# Mutating an antibody Fv against a copper chaperone

The target is a copper chaperone from Xanthomonadaceae.

Target sequence, possibly one domain of the protein: MRFLIRTGPAAPDVAALERALQAHDPAALVDLQPGGDAVRLSTWLSEGEIALAMKEAGYPALSSRLERLPSECCGGCGG

Starting Fv, with heavy (H:) and light (L:) chains each numbered sequentially: VH: QVQLQQSGAELMKPGASVKISCKSTGYTFTSDLMEWIKQRPGHGLEWIGEIGLKNGITNYNEKFKGKATFTADTSSNTAYMQLSSLTFEDSAVYYCARPGPGTSGDGLEYWGQGTSVTVSS VL: DIVMTQSPSSLSASLGGRVTITCKASQDVFGLVGWYQHRPGKGPRLLIHYTSKLQPGIPSRFSGGGSGRDYSFNISNLEPEDIATYYCLQTFKSGTFGGGTKLEIK

Predicted complex (target, then binder):
Amino acid sequence: MRFLIRTGPAAPDVAALERALQAHDPAALVDLQPGGDAVRLSTWLSEGEIALAMKEAGYPALSSRLERLPSECCGGCGG
Amino acid sequence: QVQLQQSGAELMKPGASVKISCKSTGYTFTSDLMEWIKQRPGHGLEWIGEIGLKNGITNYNEKFKGKATFTADTSSNTAYMQLSSLTFEDSAVYYCARPGPGTSGDGLEYWGQGTSVTVSS
Amino acid sequence: DIVMTQSPSSLSASLGGRVTITCKASQDVFGLVGWYQHRPGKGPRLLIHYTSKLQPGIPSRFSGGGSGRDYSFNISNLEPEDIATYYCLQTFKSGTFGGGTKLEIK
Repeated sequence: MRFLIRTGPAAPDVAALERALQAHDPAALVDLQPGGDAVRLSTWLSEGEIALAMKEAGYPALSSRLERLPSECCGGCGG
Repeated sequence: QVQLQQSGAELMKPGASVKISCKSTGYTFTSDLMEWIKQRPGHGLEWIGEIGLKNGITNYNEKFKGKATFTADTSSNTAYMQLSSLTFEDSAVYYCARPGPGTSGDGLEYWGQGTSVTVSS
Repeated sequence: DIVMTQSPSSLSASLGGRVTITCKASQDVFGLVGWYQHRPGKGPRLLIHYTSKLQPGIPSRFSGGGSGRDYSFNISNLEPEDIATYYCLQTFKSGTFGGGTKLEIK
């Protein structure tokens, strides 16, 4: 499953977010778009589990901006 | 041995501003969040918002945007909430609270003792 | 914002009895609901987090459940110390307390 967080100009620490997600889903990936104001997530975690991980990492505003993306972009679309 | 110690009671006039502190001691944390809660007699508990203590990122209840402003001093493990343009509706007890290691950021295990703010002409 | 509608607003029950309090969220909160006790003259206390996870030191006569938008909280074998106001809190997006339930024991 893939998710989007619109971060605005204050981009988060991608490595810290990825570590927080990977504590619950070791295959989780976090991608900050170059020049963009968004972070993309690829993970098996539910929206609630993602929100909890964001709070654990100290990014409360990010958990409030979480959106699920259409499944056509996920790596598991064929599987 | 975890403690959240808040600053003392405040008697304020309408239109003034007040700044409440919340110092964290004795911590082993899974989260760096500080939450702020208002307890007004007859109105129950209200969530004001939260701040990441190390990154300074805030998230406010829409009702309190423009009323409350959070800051943090990471060197002293102290969070602050400023309430501006005080009115009689701002008379309340204000709590700081934090998640503990057993709650993973979804439960407010540690609470300050509360700070009473009284707005009176 | 997510609204938490808590019912009932007040309860009266007998010692040794059982009560149920509910909270309904305006949207799915994915189990990110905690239950808090607020006794007169004391600060709030966390009883249950993540729907049903009991805090250490809280008696097992307190329990919680639910999913999606619908959450419940139960107290069995009521004791005099249970006189308090109880609140749900969702923390999925920002935070929202329910309106509270004032429990009296007759």

All structures and outcomes here come from computational prediction, and none has been measured in an experiment.

## Variant 1

With tyrosine in place of H:Ser31, proline in place of H:Ser104 and threonine in place of L:Phe30, the Fv is expected to be a weaker binder than the starting design. The tyrosine rests against target Glu56, but proline has no hydroxyl and gives up the serine's hydrogen bond to that residue. The short threonine keeps target Gly48 and loses Glu47. The binding orientation also shifts and other packing is lost, so no single mutation can be blamed.

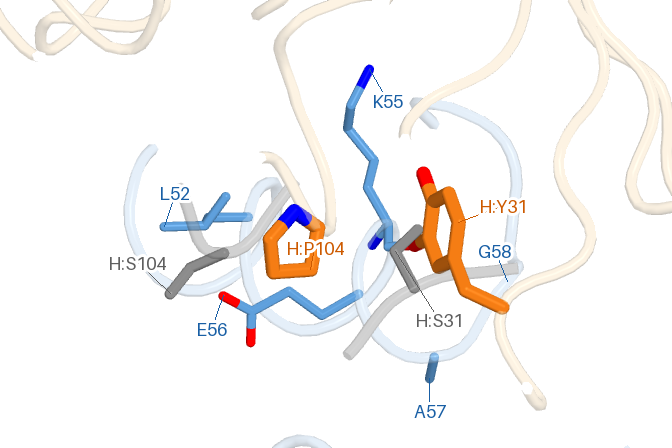
Proline in place of H:Ser104 and tyrosine in place of H:Ser31, with old side chains gray, new ones orange and target residues, including Lys55 and Glu56, blue. Here and below, any dashes link polar atoms that lie close in one sampled model; the text goes by what most predictions agree on, which may be fewer bonds.

## Variant 2

Methionine in place of L:Phe30 and histidine in place of L:Lys93 are expected to make a much weaker binder than the starting design. The phenylalanine lay against target Glu47 and Gly48, and the lysine against Ser64. A flexible methionine may be a poor substitute for a flat ring, but the modelled complex is too uncertain to show this.

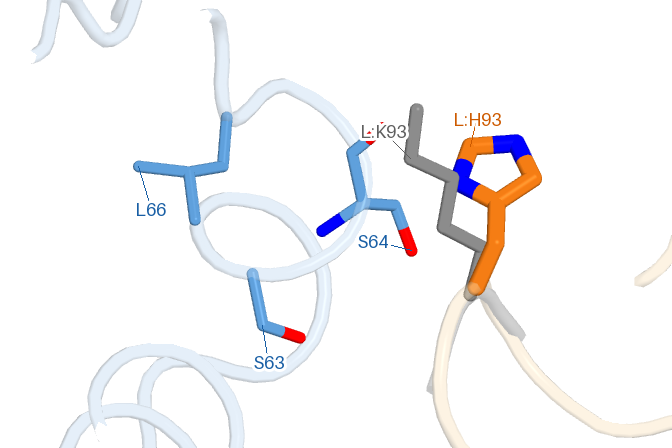
Histidine in place of L:Lys93, overlaid on the starting complex beside target Ser63 and Ser64.

## Variant 3

Valine in place of H:Ser31 and glycine in place of L:Ser94 give what is expected to be a stronger binder. Both serines only grazed the target. Valine now packs against target Glu56, and the glycine backbone hydrogen-bonds to target Ser64, perhaps because glycine lets the loop bend more freely. H:Ser104 loses its hydrogen bond to Glu56, which therefore seems dispensable. Both mutations carry forward in the current lead.

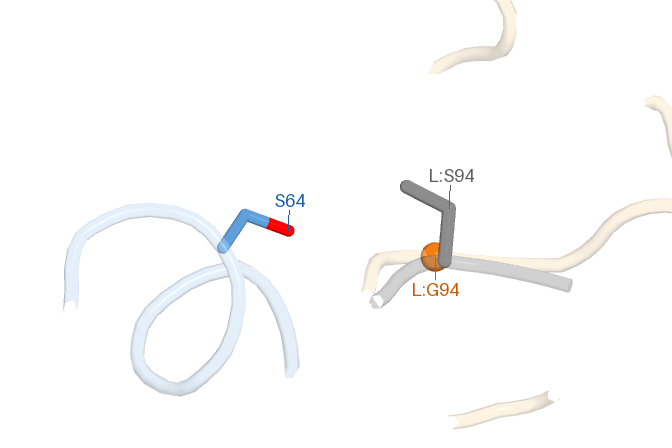
Glycine in place of L:Ser94, next to target Ser64.

## Variant 4

This variant has threonine in place of H:Val31, histidine in place of H:Asn59 and valine in place of L:Phe92, and is expected to be a far weaker binder than the current lead. The replaced residues covered target Glu56, Ala61, and the helical pair Glu47 and Ala51, respectively. Removing the ring from that helix may be costly, although the new contacts cannot be reliably modelled.

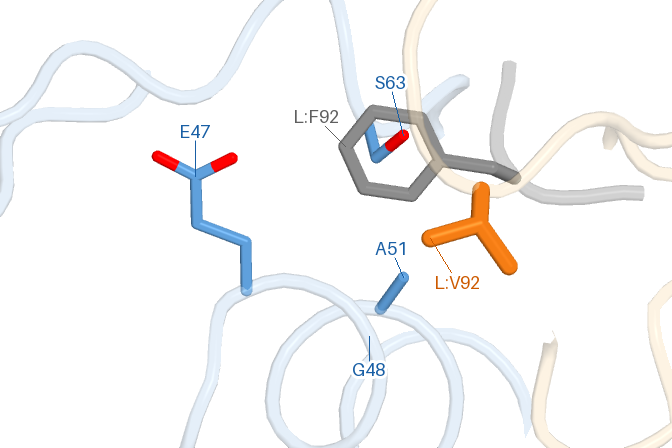
Valine in place of L:Phe92, near target Glu47, Gly48 and Ala51.

## Variant 5

Given tyrosine in place of H:Ile57, alanine in place of H:Asn59 and leucine in place of H:Asp106, the Fv is expected to be a stronger binder. Isoleucine packed only against target Tyr59, whereas the tyrosine also spans Pro60 and Leu62 and hydrogen-bonds to the Ala10 backbone. A broad ring with a polar tip seems well suited to this largely nonpolar patch bordered by exposed backbone.

Alanine retreats from target Ala61. Leucine takes over the aspartate's contact with target Leu52, from which L:Leu32 and L:Tyr50 withdraw. The tyrosine's contribution is not isolated, and all three mutations join the current lead.

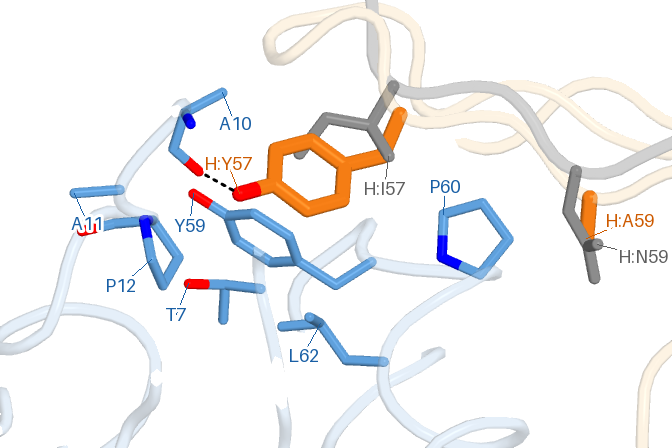
Tyrosine in place of H:Ile57 and alanine in place of H:Asn59, with target Ala10, Tyr59, Pro60 and Leu62.

## Variant 6

Here asparagine stands in place of H:Thr103, tyrosine in place of H:Leu106 and isoleucine in place of L:Phe30. The result is expected to be a much weaker binder. Neither residue at H:103 engages the target steadily. The tyrosine leans on target Lys55 instead of Leu52, the isoleucine misses Glu47, and L:Leu32 leaves Gly48. Poorer coverage of this target helix plausibly explains the decline.

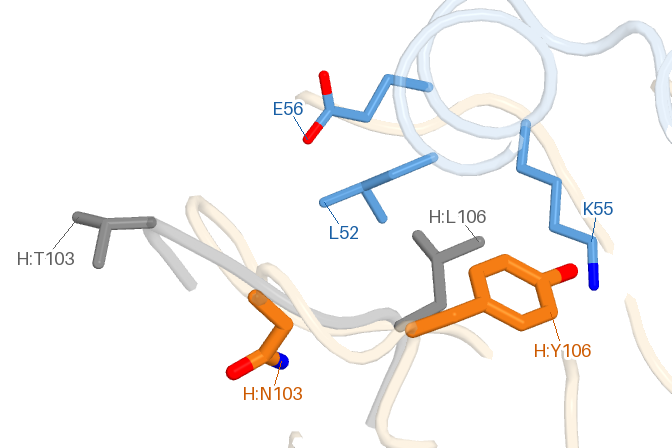
Tyrosine in place of H:Leu106 and asparagine in place of H:Thr103, with target Leu52, Lys55 and Glu56.

## Variant 7

An Fv with arginine in place of H:Glu50, alanine in place of H:Gly105 and isoleucine in place of L:Leu32 is expected to be a far weaker binder. The glutamate formed a salt bridge with target Lys55, the glycine skimmed Leu52, and the leucine met Gly48. Arginine would bring a positive charge toward the lysine, but without a dependable bound structure, repulsion remains a conjecture.

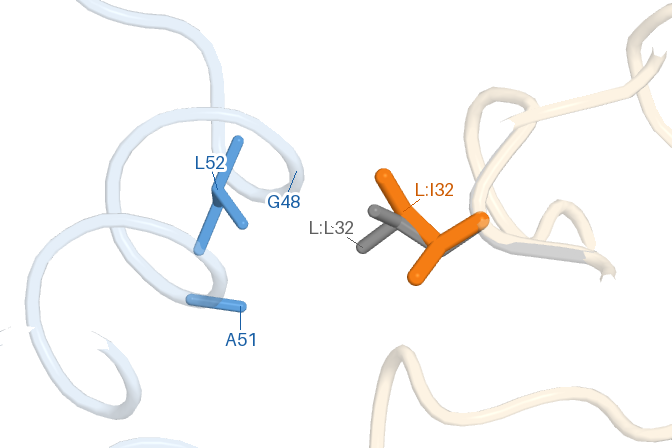
Isoleucine in place of L:Leu32, superimposed on the current lead's complex near target Gly48, Ala51 and Leu52.

## Variant 8

With aspartate in place of H:Leu106, arginine in place of L:Thr91 and glycine in place of L:Lys93, the variant is expected to bind about as well as the current lead. Aspartate still reaches target Leu52, and glycine, like the lysine, makes little contact. Arginine keeps the backbone hydrogen bond to target Lys55 but sets a like charge beside it, and the H:Glu50 salt bridge disappears.

L:Phe92 trades target Gly48 for Ser63, while H:Tyr57 gains packing against Ala10 and L:Leu32 against Leu52. These gains may offset the less favorable charges. The mutations are not kept.

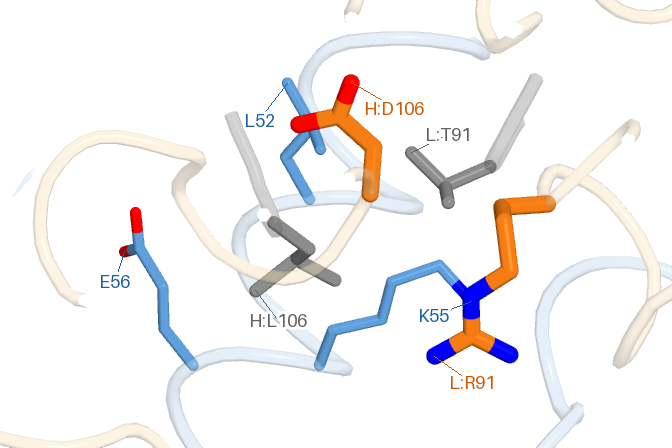
Aspartate in place of H:Leu106 and arginine in place of L:Thr91, beside target Leu52 and Lys55.

## Variant 9

Glutamate in place of H:Asp32, isoleucine in place of H:Thr58 and proline in place of L:Leu32 are expected to yield a much weaker binder. Both heavy-chain positions stay peripheral, and proline still meets target Gly48, although L:Phe30 no longer does. Proline may distort its loop, but these small contact changes do not explain so large a drop.

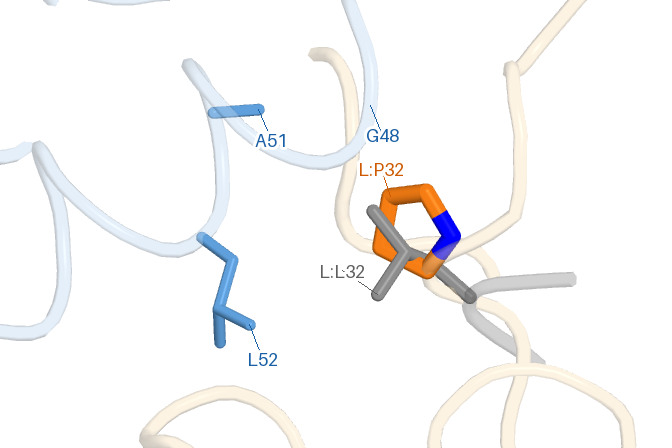
Proline in place of L:Leu32, facing target Gly48, Ala51 and Leu52.

## Variant 10

Leucine in place of H:Tyr57 comes with methionine in place of H:Thr58 and isoleucine in place of L:Leu32, and the combination is expected to be a weaker binder. Leucine holds target Tyr59 and Leu62 but loses Pro60 and the hydrogen bond to Ala10. The methionine backbone gains a hydrogen bond to target Arg65, apparently too little to compensate. Isoleucine preserves the contact with target Gly48.

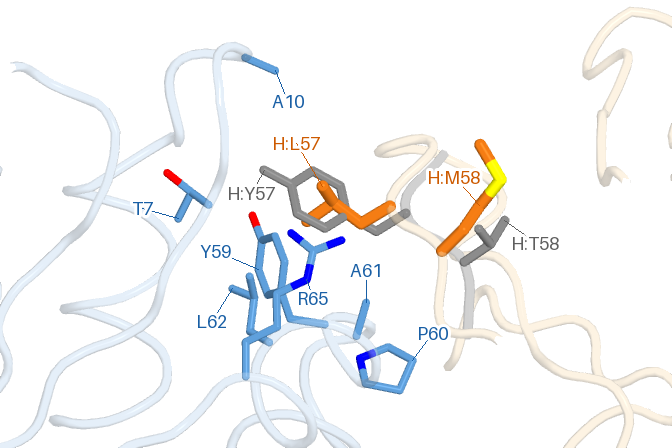
Leucine in place of H:Tyr57 and methionine in place of H:Thr58, among target Ala10, Tyr59, Leu62 and Arg65.

## Variant 11

Carrying threonine in place of H:Glu50, isoleucine in place of H:Gly105 and tyrosine in place of H:Leu106, the Fv is expected to be a far weaker binder. The short, neutral threonine loses the salt bridge to target Lys55 and most of the contact with Pro60. Isoleucine adds packing against target Lys55 and Glu56 and a backbone hydrogen bond to Lys55, while tyrosine stays on Leu52. Losing the glutamate, or crowding the heavy-chain loop, may outweigh these additions.

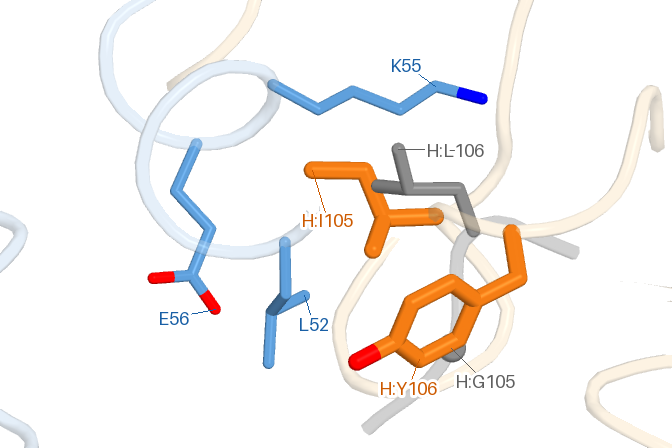
Tyrosine in place of H:Leu106 and isoleucine in place of H:Gly105, alongside target Leu52, Lys55 and Glu56.

## Variant 12

From glycine in place of H:Leu106 and alanine in place of L:Phe92, a much weaker binder is expected. The leucine covered target Leu52, and the phenylalanine covered Glu47, Gly48 and Ala51. No trustworthy arrangement emerges for the variant, but trimming both side chains presumably removes much of the nonpolar surface that meets this helix.

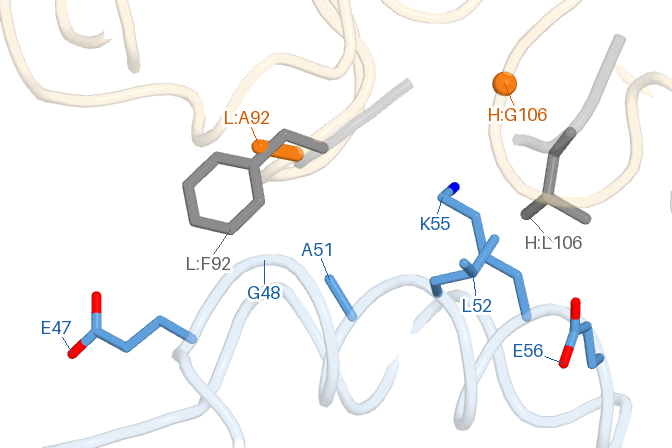
Alanine in place of L:Phe92 and glycine in place of H:Leu106, with target Glu47, Ala51 and Leu52.

## Variant 13

Tyrosine in place of H:Glu50, phenylalanine in place of H:Tyr57 and serine in place of H:Leu106 produce what is expected to be a far weaker binder. The new tyrosine keeps target Pro60 and hydrogen-bonds to the Ala61 backbone, but cannot form the salt bridge. Phenylalanine lacks the hydroxyl to bond with target Ala10 and retains only Tyr59, while serine scarcely reaches Leu52. These losses seem to dominate despite a new backbone hydrogen bond from H:Gly105 to target Lys55.

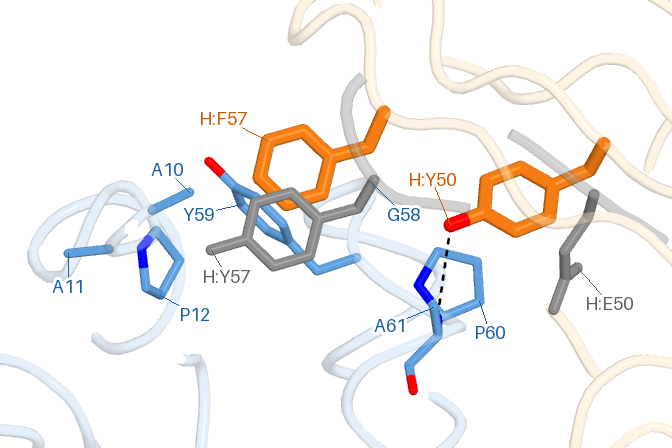
Phenylalanine in place of H:Tyr57 and tyrosine in place of H:Glu50, near target Ala10, Tyr59, Pro60 and Ala61.

## Variant 14

With serine in place of H:Thr103, alanine in place of H:Leu106 and aspartate in place of L:Phe92, the Fv is expected to be a weaker binder. H:103 still makes no lasting contact. Alanine only brushes target Leu52, and aspartate has faint contact where the ring covered Glu47, Gly48 and Ala51. Lost packing is a likely cause, and a carboxylate near target Glu47 may also be unfavorable.

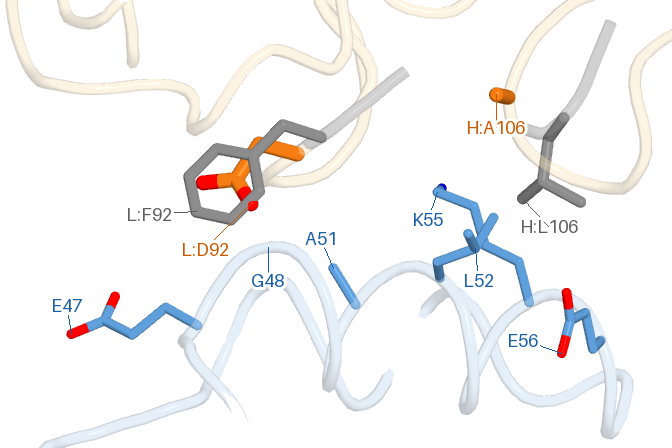
Aspartate in place of L:Phe92 and alanine in place of H:Leu106, opposite target Glu47, Ala51 and Leu52.

## Variant 15

This variant puts serine in place of H:Asp32, valine in place of H:Leu33 and phenylalanine in place of H:Gly52. It is expected to be a much weaker binder. The leucine sat against target Lys55, Gly58 and Pro60, with the aspartate and glycine at the edge of that patch. Valine may be too short, or the ring may lack room, but the complex is too poorly defined to tell.

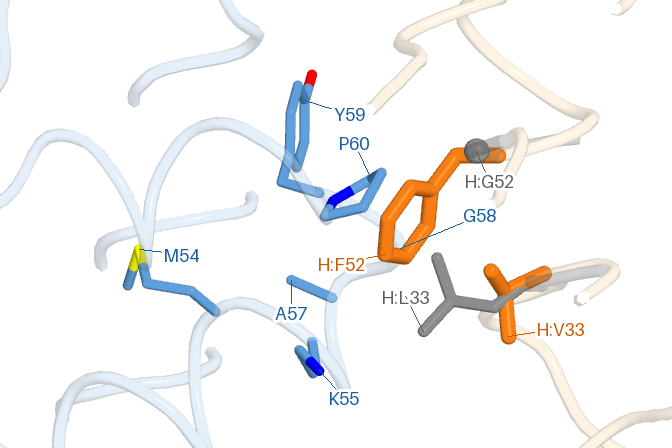
Valine in place of H:Leu33 and phenylalanine in place of H:Gly52, overlaid on the current lead's complex by target Lys55, Gly58 and Pro60.

## Variant 16

Leucine in place of H:Ala59, tryptophan in place of L:Phe30 and tyrosine in place of L:Phe92 are expected to give a binder comparable to the current lead. Leucine packs against target Ala61, and both new rings preserve the old contacts. Tryptophan also reaches target Ser46, while tyrosine hydrogen-bonds to Glu47 and, through its backbone, to Ser63. Larger aromatics appear tolerated, yet the extra contacts bring no net gain, and the current lead stands.

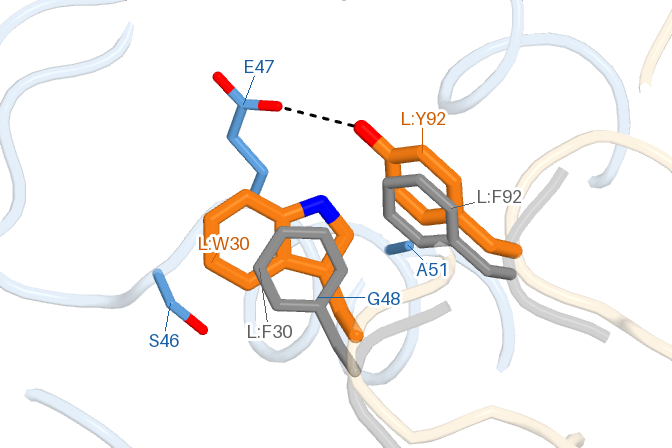
Tyrosine in place of L:Phe92 and tryptophan in place of L:Phe30, against target Ser46, Glu47, Gly48 and Ala51.

## Variant 17

With arginine in place of H:Asp32, tyrosine in place of H:Leu33 and threonine in place of H:Ile51, the Fv is expected to be a stronger binder. The tyrosine lies against target Lys55 and Pro60 but gives up Gly58. Arginine remains marginal, threonine has no steady contact, and H:Glu50 loses its salt bridge. Aromatic rings often pair well with lysine and proline, which may help, but the contacts do not clearly explain the gain. All three mutations are kept.

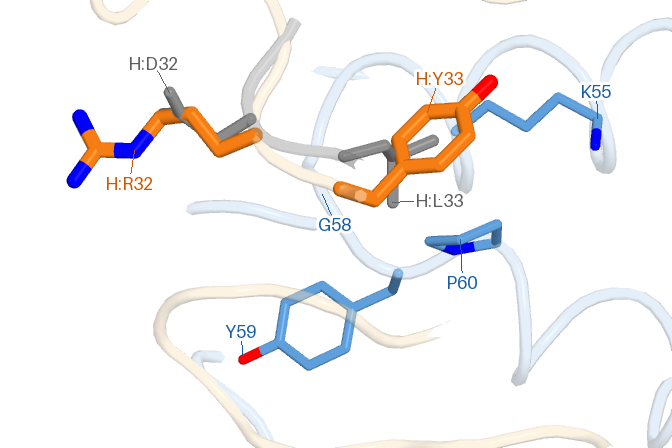
Tyrosine in place of H:Leu33 and arginine in place of H:Asp32, beside target Lys55, Gly58 and Pro60.

## The final design and what the target favors

Variant 17, which inherits the mutations of variants 3 and 5, is the best overall and is expected to be a much stronger binder than the starting Fv.

Final sequence: VH: QVQLQQSGAELMKPGASVKISCKSTGYTFTVRYMEWIKQRPGHGLEWIGETGLKNGYTAYNEKFKGKATFTADTSSNTAYMQLSSLTFEDSAVYYCARPGPGTSGLGLEYWGQGTSVTVSS VL: DIVMTQSPSSLSASLGGRVTITCKASQDVFGLVGWYQHRPGKGPRLLIHYTSKLQPGIPSRFSGGGSGRDYSFNISNLEPEDIATYYCLQTFKGGTFGGGTKLEIK

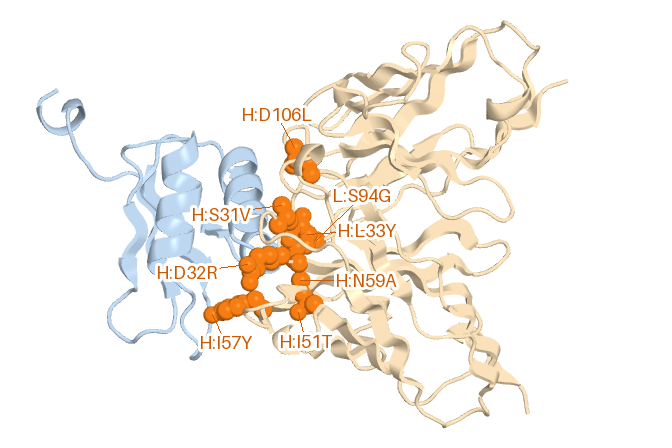
The final complex, with the target pale blue, the binder pale orange and the side chains that differ from the start as orange spheres.

Because mutations always come in groups, preferences at single positions are inferred. Along the target helix from Glu47 to Leu52, the predictions favor aromatic rings at L:30 and L:92, leucine at L:32, and a medium-sized side chain at H:106, where leucine and aspartate both reach Leu52.

Around target Tyr59 and Pro60, they favor tyrosine at H:57, which combines broad packing with a hydrogen bond to Ala10. Tyrosine at H:33 and glutamate at H:50 complete this patch, and H:Asn55 bonds to the target Gly58 backbone. Every variant that replaces H:Glu50 is predicted to be far weaker, although the salt bridge itself appears dispensable. Backbone hydrogen bonds from L:Thr91 to target Lys55 and from L:Gly94 to target Ser64 add light-chain anchors.

The predictions disfavor combinations that remove the light-chain rings, replace H:Tyr57 or L:Leu32, or put a very small residue or tyrosine at H:106. They favor keeping the helix and the adjoining loop covered together over simply adding contacts.